Designing a minibinder for a SnoaL-like protein

The surface this binder covers, on a SnoaL-like domain-containing protein from Actinomycetes, consists largely of loops, with parts of strands and a helix. It mixes prolines and other hydrophobic side chains with several charged ones, and the binder meets it mainly through its own helices 3 and 4.

Target sequence: MTTDTSTATTETIEAIEQAEAAWLVALTESEEAIAALLLEDSRAVHGPVGKIDDGRTFAHFTWTRRRHVFTRAEQLSITVRGTTAITTCLQEMHIIFDESLPPFPVQETVTRVWEETSEGWRLAHLHQSKRMPPV

Starting binder, 73 residues: MRKLSEEEFEKLFDEIFEGEEGYKKVAEALLENTDDKKIKAHIKFFKDNPDEDNLEYLLYLLIDIYYILFIKQ

The two are predicted to dock like this:
Amino acid sequence: MTTDTSTATTETIEAIEQAEAAWLVALTESEEAIAALLLEDSRAVHGPVGKIDDGRTFAHFTWTRRRHVFTRAEQLSITVRGTTAITTCLQEMHIIFDESLPPFPVQETVTRVWEETSEGWRLAHLHQSKRMPPV
Amino acid sequence: MRKLSEEEFEKLFDEIFEGEEGYKKVAEALLENTDDKKIKAHIKFFKDNPDEDNLEYLLYLLIDIYYILFIKQ
Repeated sequence: MTTDTSTATTETIEAIEQAEAAWLVALTESEEAIAALLLEDSRAVHGPVGKIDDGRTFAHFTWTRRRHVFTRAEQLSITVRGTTAITTCLQEMHIIFDESLPPFPVQETVTRVWEETSEGWRLAHLHQSKRMPPV
Repeated sequence: MRKLSEEEFEKLFDEIFEGEEGYKKVAEALLENTDDKKIKAHIKFFKDNPDEDNLEYLLYLLIDIYYILFIKQ
């Protein structure tokens, strides 16, 4: 008897990779692009002060107060459980806080939870944790 | 520049949450304890624009500066 927990098709894994890439692009494009990838009842947990926002609030805040001019992710891990996918990655963003300031690099570890819908994969939840700079 | 012991710096982690006055005291302390020009410009911006959202990034900087000064060595 095998105790395999899950096997995901190559097609499903590729769809999640595309969703992840689309998210990183959306962060640099517009509030509308960010919001389009979110479920209506999505949640974003972010710190280090510890905030829990609904997805719409997160999209608005991100675009208007934390504009991203660069995003990159490394070490993407994907676990598929039926119509849910859980991803983790090491994420870097460069943020503009004000036009008079240079971009500010931010390093985070991120967990994202994706749900499959009739229109594709949409983000149900994300959790961003501060990363310490490399040693 | 430099001026705080590790113990004094650790107190900043409590002070940052003690209202606008604590926030600004922490920003001033950070300005006195880092030499990086870009970091200082951001600390000054956060000091001059206190709010709950900017507190998040002042805390990011407090953590990074503490790590660089006392942990990373």

Every structure and change in binding described here is a computational prediction, not an observation. Each round makes replacements in the reference, the best design so far, and is judged against it.

Round 1 makes K38→N and I39→Y in binder helix 3. K38 rests on target P102, while I39 has no steady contact. How does the pair fare?

It is superior by the score and becomes the reference. N38 keeps P102 and hydrogen-bonds to the target backbone at P103, while Y39 reaches target F104. Either addition could help secure this stretch of the target.

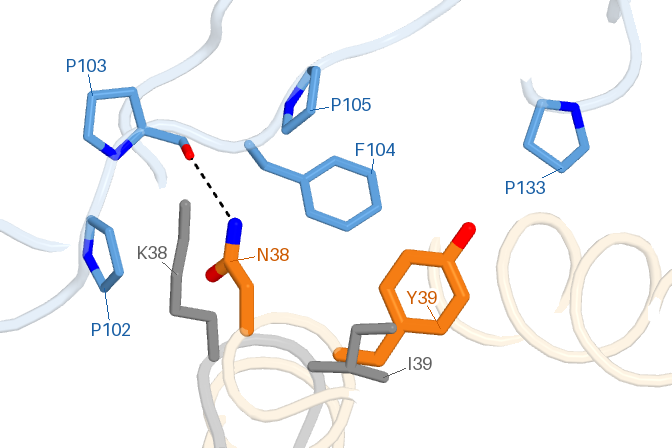
K38→N and I39→Y near P102, P103 and F104, with old side chains gray, new ones orange and target residues blue. Only one of the repeated predictions is pictured each time, with dashes for its possible hydrogen bonds; a bond that most other predictions lack is treated as absent in the text.

In helix 3, H42 touches target F97, L101, P102 and F104 and hydrogen-bonds to the P102 backbone, while F45 touches target D98 and L101. What follows from H42→Y with F45→Y?

The result is far inferior by the score. Y45 adds F97, but Y42 loses F97 and L101 and shifts its bond to target P103. Binder N38 and Y39 lose their contacts too, suggesting that the added bulk disturbs the helix's fit.

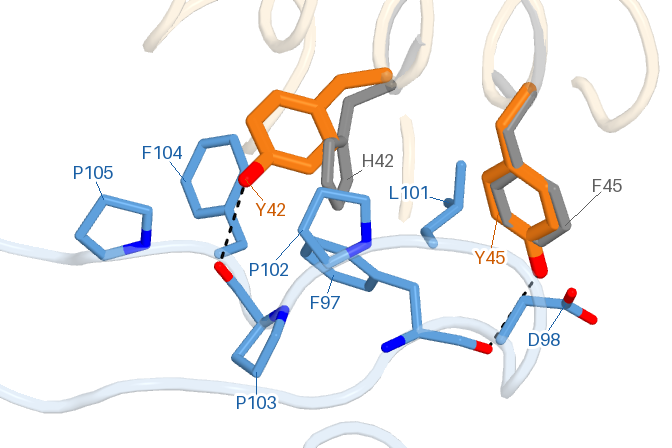
H42→Y and F45→Y beside target F97, L101, P102 and F104.

N54 in helix 4 only grazes target R65, R66 and F97. What does N54→F do?

The score is about level, so the reference stays. F54 settles against F97, but binder Y39 leaves target F104, perhaps cancelling the gain.

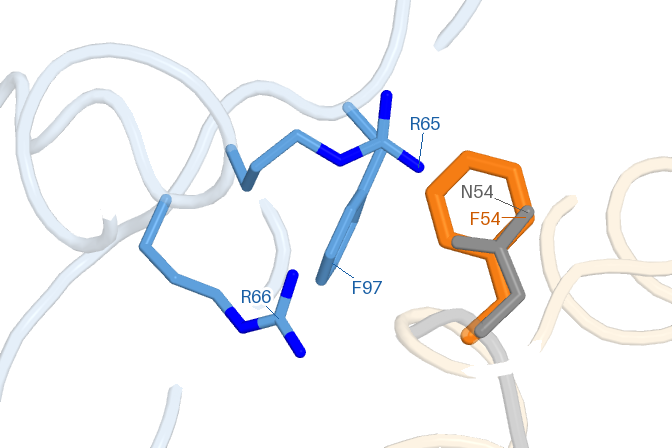
N54→F with target R65, R66 and F97.

What about L59→Y in helix 4, where the leucine lies against target P48 and V49?

It makes little difference and is not kept. Tyrosine covers the same residues and binder F17 gains target V49, apparently to no net advantage.

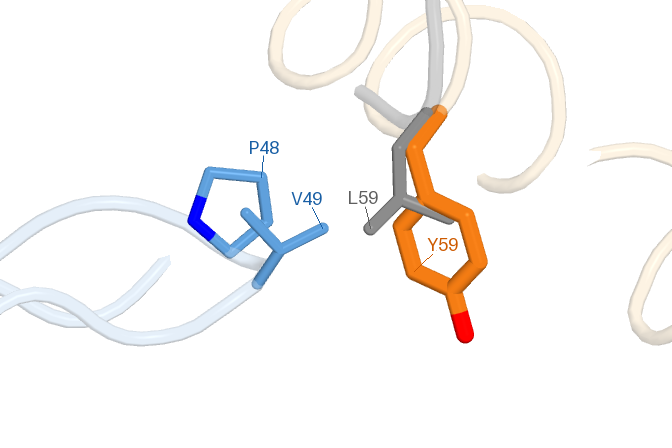
L59→Y beside target P48 and V49.

Round 5 pairs H42→L, at the target's F97 to F104 stretch, with E56→T in helix 4. E56 touches target G47, P48 and V49 and forms salt bridges with target K51 and R66. What happens?

By the score, this design is far inferior. L42 retains only F104 and T56 only P48. Leucine's side chain cannot hydrogen-bond, and threonine is short and uncharged, so either could be responsible.

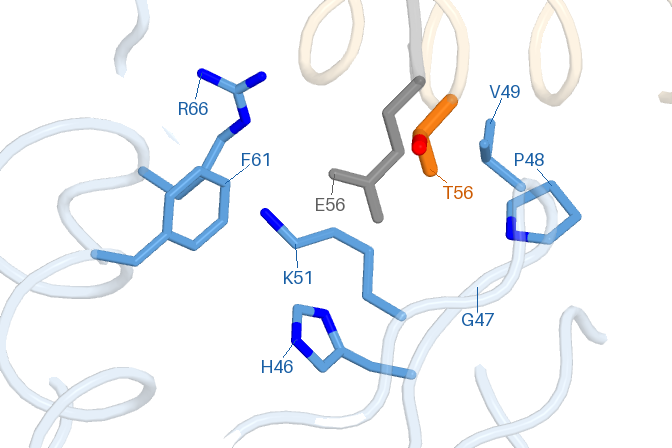
E56→T among target G47, P48, V49, K51 and R66.

H42→E alters the same histidine, now alongside D53→E in helix 4. D53 forms salt bridges with target K51 and R65, touches target F61, and bonds through its backbone to target R66. How do the glutamates compare?

They are far inferior by the score. E42 holds only target F104, while E53 still touches F61 and R65 but loses the polar links. A charge probably suits the hydrophobic surroundings of position 42 poorly, though both sites lose contacts.

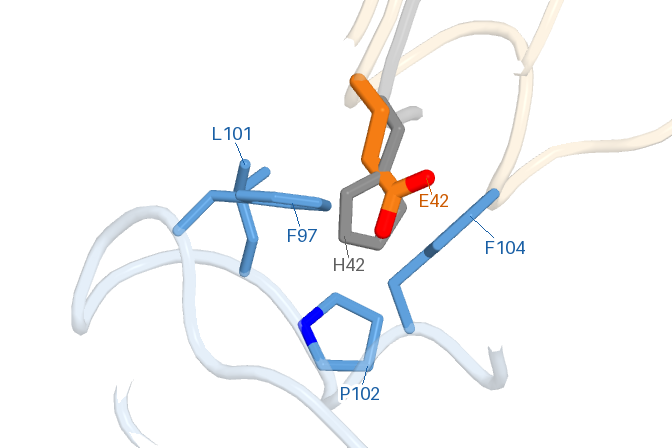
H42→E with target F97, L101, P102 and F104.

Y57 in helix 4 lies against target R66, F97 and V106. Does Y57→L change anything?

The design roughly ties with the reference, which stands. Leucine keeps R66 and F97 while giving up V106, so an aromatic ring seems dispensable here.

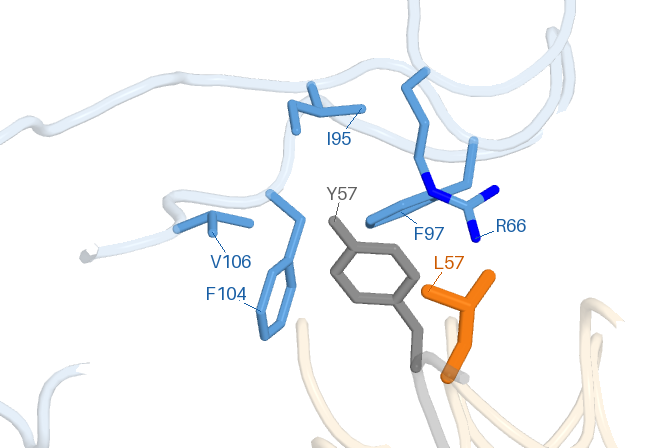
Y57→L near target R66, F97 and V106.

N38 touches target P102 and bonds to the P103 backbone, whereas L55 in helix 4 has no steady partner. What comes of N38→D with L55→I?

The pair is inferior by the score. D38 loses the hydrogen bond, and I55 merely brushes target V49. Aspartate lacks asparagine's amide donor, a plausible cause, although I55 may contribute.

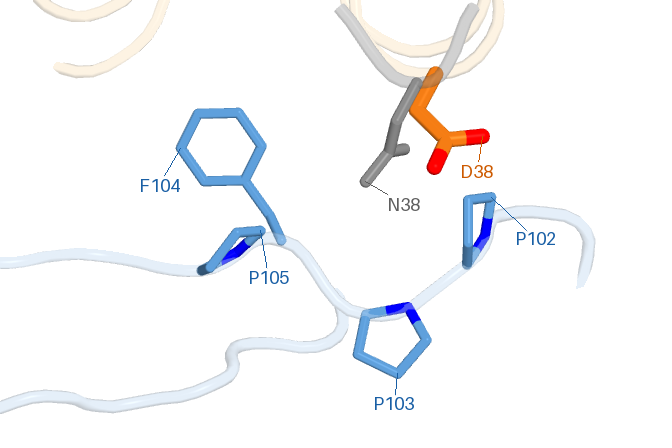
N38→D beside target P102 and P103.

Y60 in helix 4 contacts target P48, F104, V106 and K130 and bonds to the backbone of target Q107. How does Y60→W fare?

Tryptophan is superior by the score and is carried forward. It gives up the hydrogen bond but keeps the other contacts and adds target E108, while binder N54 gains a bond to target R65. The broader ring probably fills this site more completely.

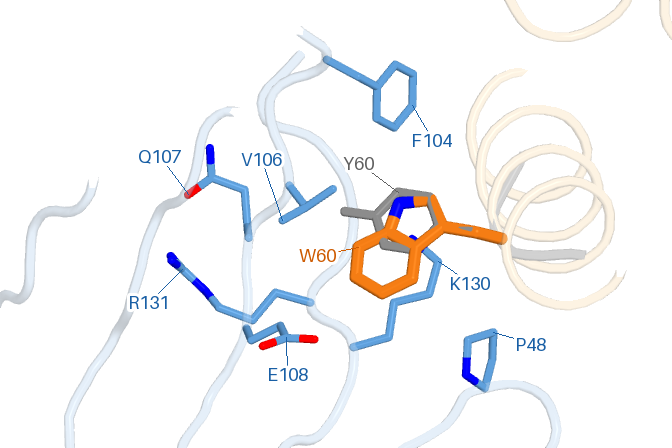
Y60→W among target P48, F104, V106, E108 and K130.

In helix 4, N54 now bonds to target R65 and I68 rests on target P133. What is the effect of N54→S with I68→W?

The score marks this design as inferior. Neither new residue holds a steady contact, and binder Y67 also leaves P133. Serine may be too short, tryptophan too bulky, or both.

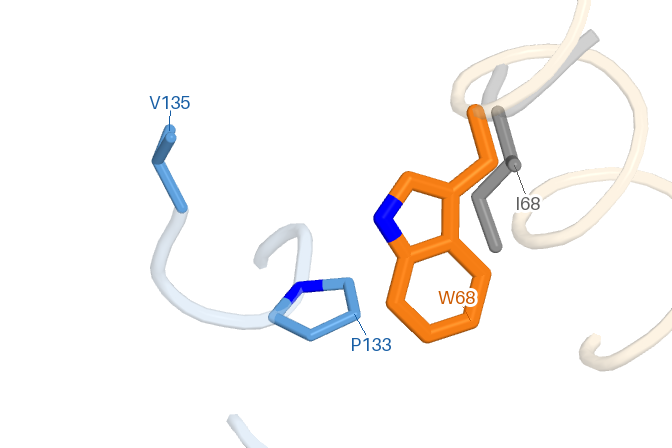
I68→W near target P133 and V135.

Round 11 makes Y57→I and D64→W in helix 4. Y57 touches target R66, F97 and V106, while D64 forms a salt bridge with target K130 and touches P133. Where does this design stand?

It is about even with the reference and is set aside. I57 trades V106 for target F104, and W64 lies on target M132 and P133. Binder E56 takes over the K130 salt bridge, so gains and losses may balance.

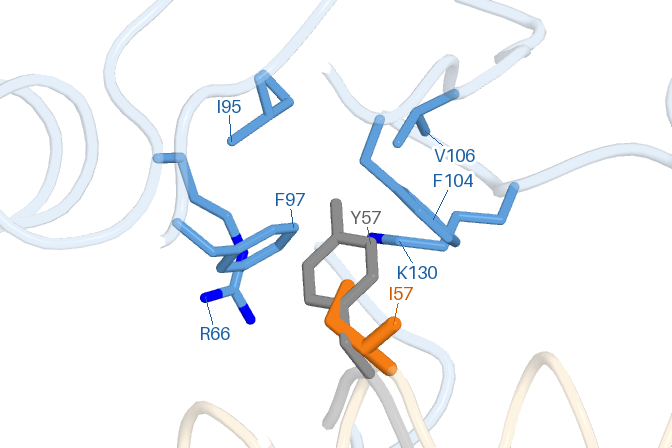
Y57→I with target R66, F97, F104 and V106.

What if H42→Y, at the histidine bonded to target P102, is combined with F46→L, at a helix 3 residue touching target F97?

The outcome is far inferior by the score. L46 keeps F97, and Y42 keeps the histidine's partners while adding a bond to target P103, so their own contacts do not explain it. The cost may lie with neighbours: as in round 2, binder N38 loses its hydrogen bond and Y39 leaves target F104.

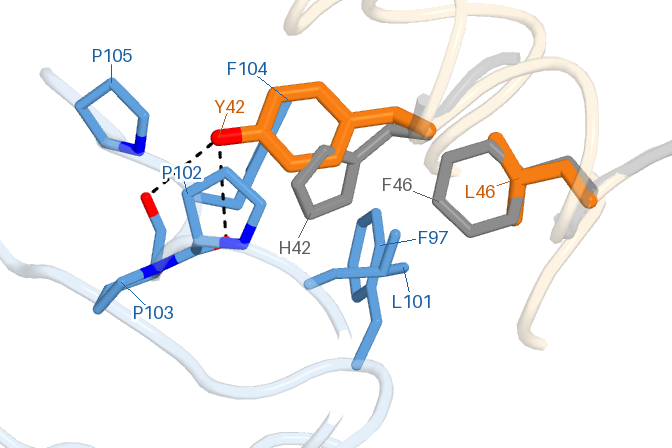
H42→Y and F46→L beside target F97, L101, P102, P103 and F104.

L59 still touches target P48 and V49. How does L59→Y fare now that the binder carries W60?

This time it is inferior by the score. Y59 loses P48, and binder E56 loses its salt bridge to target R66. The neighbouring tryptophan may leave less room for a ring that was tolerated before.

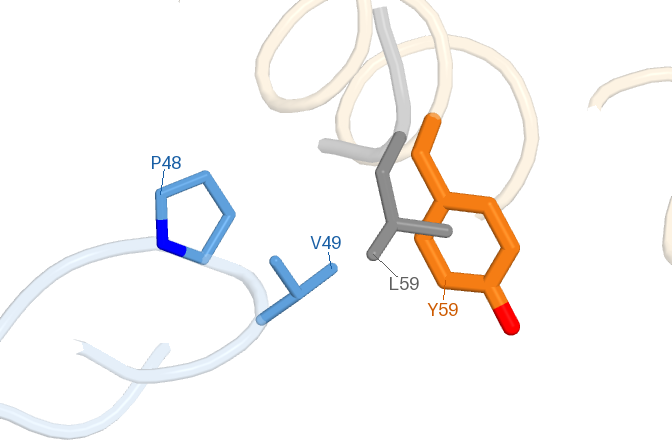
L59→Y with target P48 and V49.

In helix 4, E56 lies along target G47, P48 and V49 and pairs with R66, while binder L61 touches target F104. What does exchanging them, E56→L with L61→E, produce?

It produces a far inferior design by the score. L56 keeps P48 and V49 but cannot form the salt bridge, and E61 puts a charge against F104. Either mismatch could account for the drop.

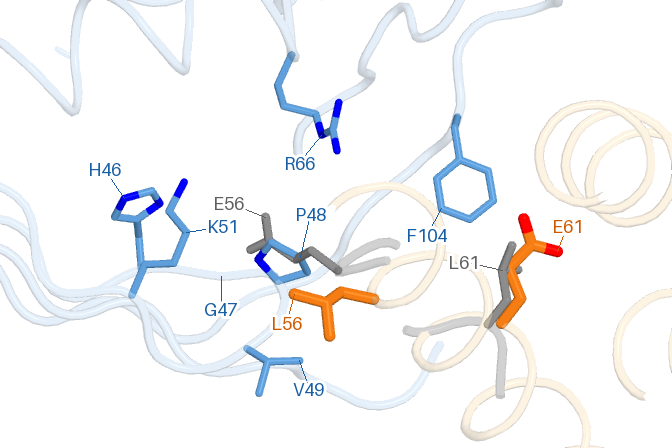
E56→L and L61→E near target P48, V49, R66 and F104.

A41 in helix 3 scarcely reaches target L101, and Y57 still meets target R66, F97 and V106. What follows from A41→L with Y57→M?

Superior by the score, this pair joins the reference. L41 rests on target P102, and M57 touches target R66, F97 and F104. Leucine's longer reach or methionine's flexibility may improve the fit, but neither is tested alone.

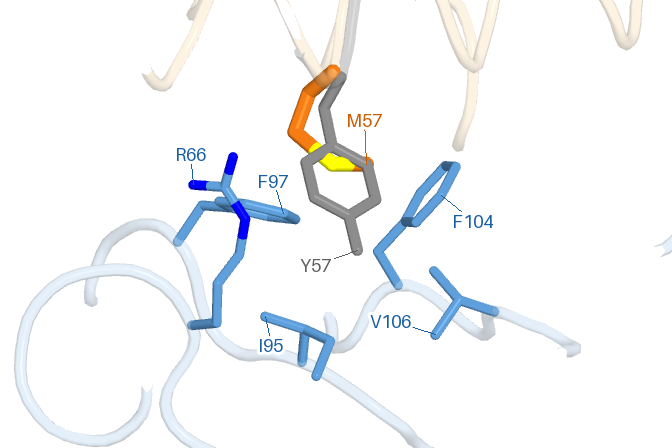
Y57→M among target R66, F97, F104 and V106.

Binder D53 pairs with target K51 and R65, touches F61 and bonds through its backbone to R66. What does D53→E do by itself?

The score hardly moves, and D53 stays. Glutamate loses only the K51 salt bridge. This tolerance points toward H42→E as the main problem in round 6, although the reference has since changed.

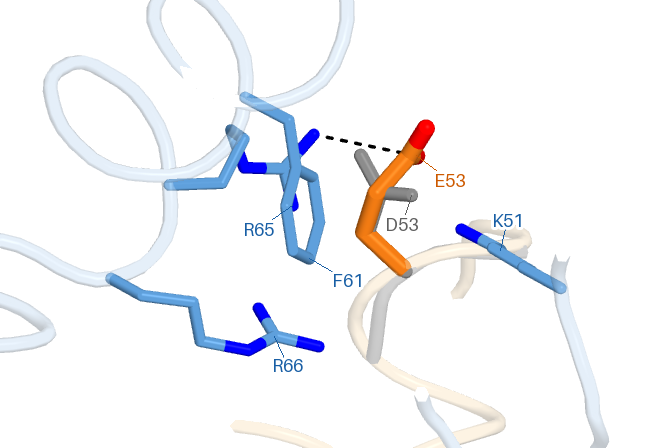
D53→E with target K51, F61, R65 and R66.

What happens when D53→A removes that same charge and I68→V shortens the helix 4 residue resting on target P133?

The result is comparable to the reference, which is retained. A53 loses the salt bridges yet still touches target F61 and R65 and keeps the backbone bond to R66, while V68 only skims P133. The charge at position 53 therefore seems to matter little.

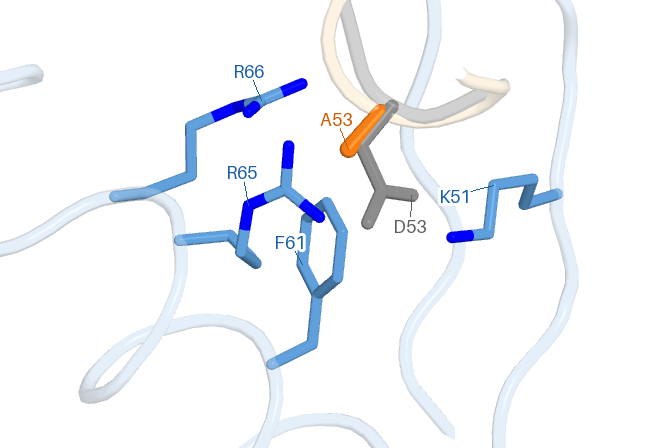
D53→A beside target K51, F61, R65 and R66.

Binder D51, in the loop before helix 4, forms a salt bridge with target R65, and M57 touches target R66, F97 and F104. How do D51→E and M57→E fare?

Together they are inferior by the score. E51 keeps its bridge and E57 gains one to R66, but E57 loses F104, and binder D53 loses its links to target K51 and R66. The new charge pair probably fails to repay the lost hydrophobic contact, though E51 may share the blame.

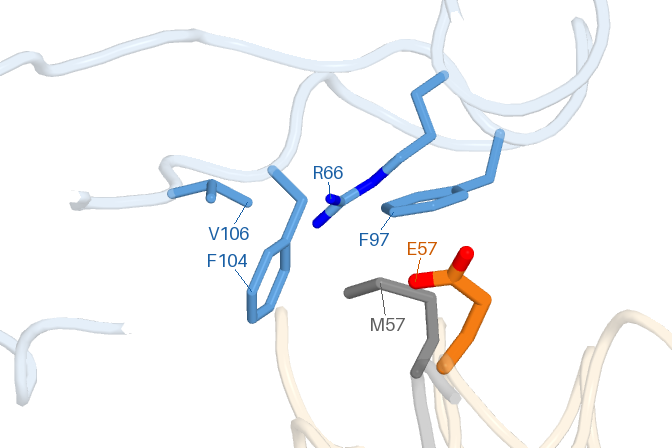
M57→E near target R66, F97 and F104.

F45 in helix 3 lies against target F97, D98 and L101. What does F45→Y do alone?

It leaves the score essentially unchanged and is not adopted. Tyrosine keeps those contacts and bonds to the F97 backbone, perhaps merely replacing a bond to water. This suggests that H42→Y drove the loss in round 2.

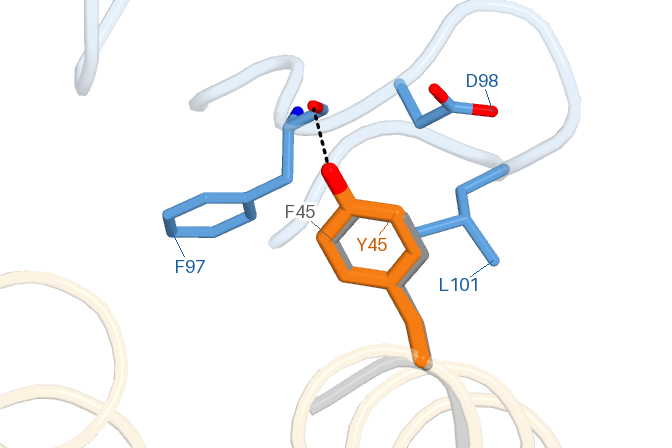
F45→Y with target F97, D98 and L101.

The best design overall carries K38→N, I39→Y, A41→L, Y57→M and Y60→W. It is far superior to the start by the score, and its interface is predicted with confidence.

Final binder: MRKLSEEEFEKLFDEIFEGEEGYKKVAEALLENTDDKNYKLHIKFFKDNPDEDNLEMLLWLLIDIYYILFIKQ

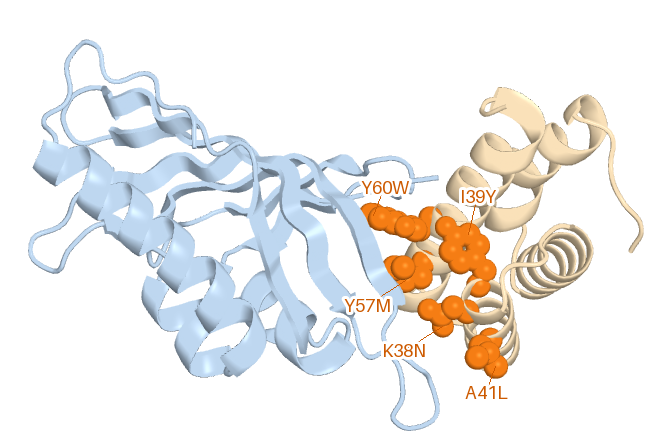
The final complex, with the target pale blue, the binder pale orange and side chains that differ from the start as orange spheres.

Against the target's F97 to F104 stretch, the predictions favor histidine at binder position 42, a compact ring that can also hydrogen-bond to the backbone. Every design replacing it falls far behind, though each carries a second replacement. Around it they favor an amide at 38 together with an aromatic residue at 39, and hydrophobic side chains at 41, 45 and 46.

Along binder helix 4, the predictions favor tryptophan at 60, between target P48 and V106, and an uncharged, largely hydrophobic residue at 57. They also favor keeping glutamate at 56 near target R66 and leucines at 59 and 61, whereas position 53 tolerates both glutamate and alanine. Judging mostly from paired replacements, the things to avoid are acidic side chains at 38, 42, 57 or 61, loss of the acid at 56, and extra bulk at 42, 59 or 68.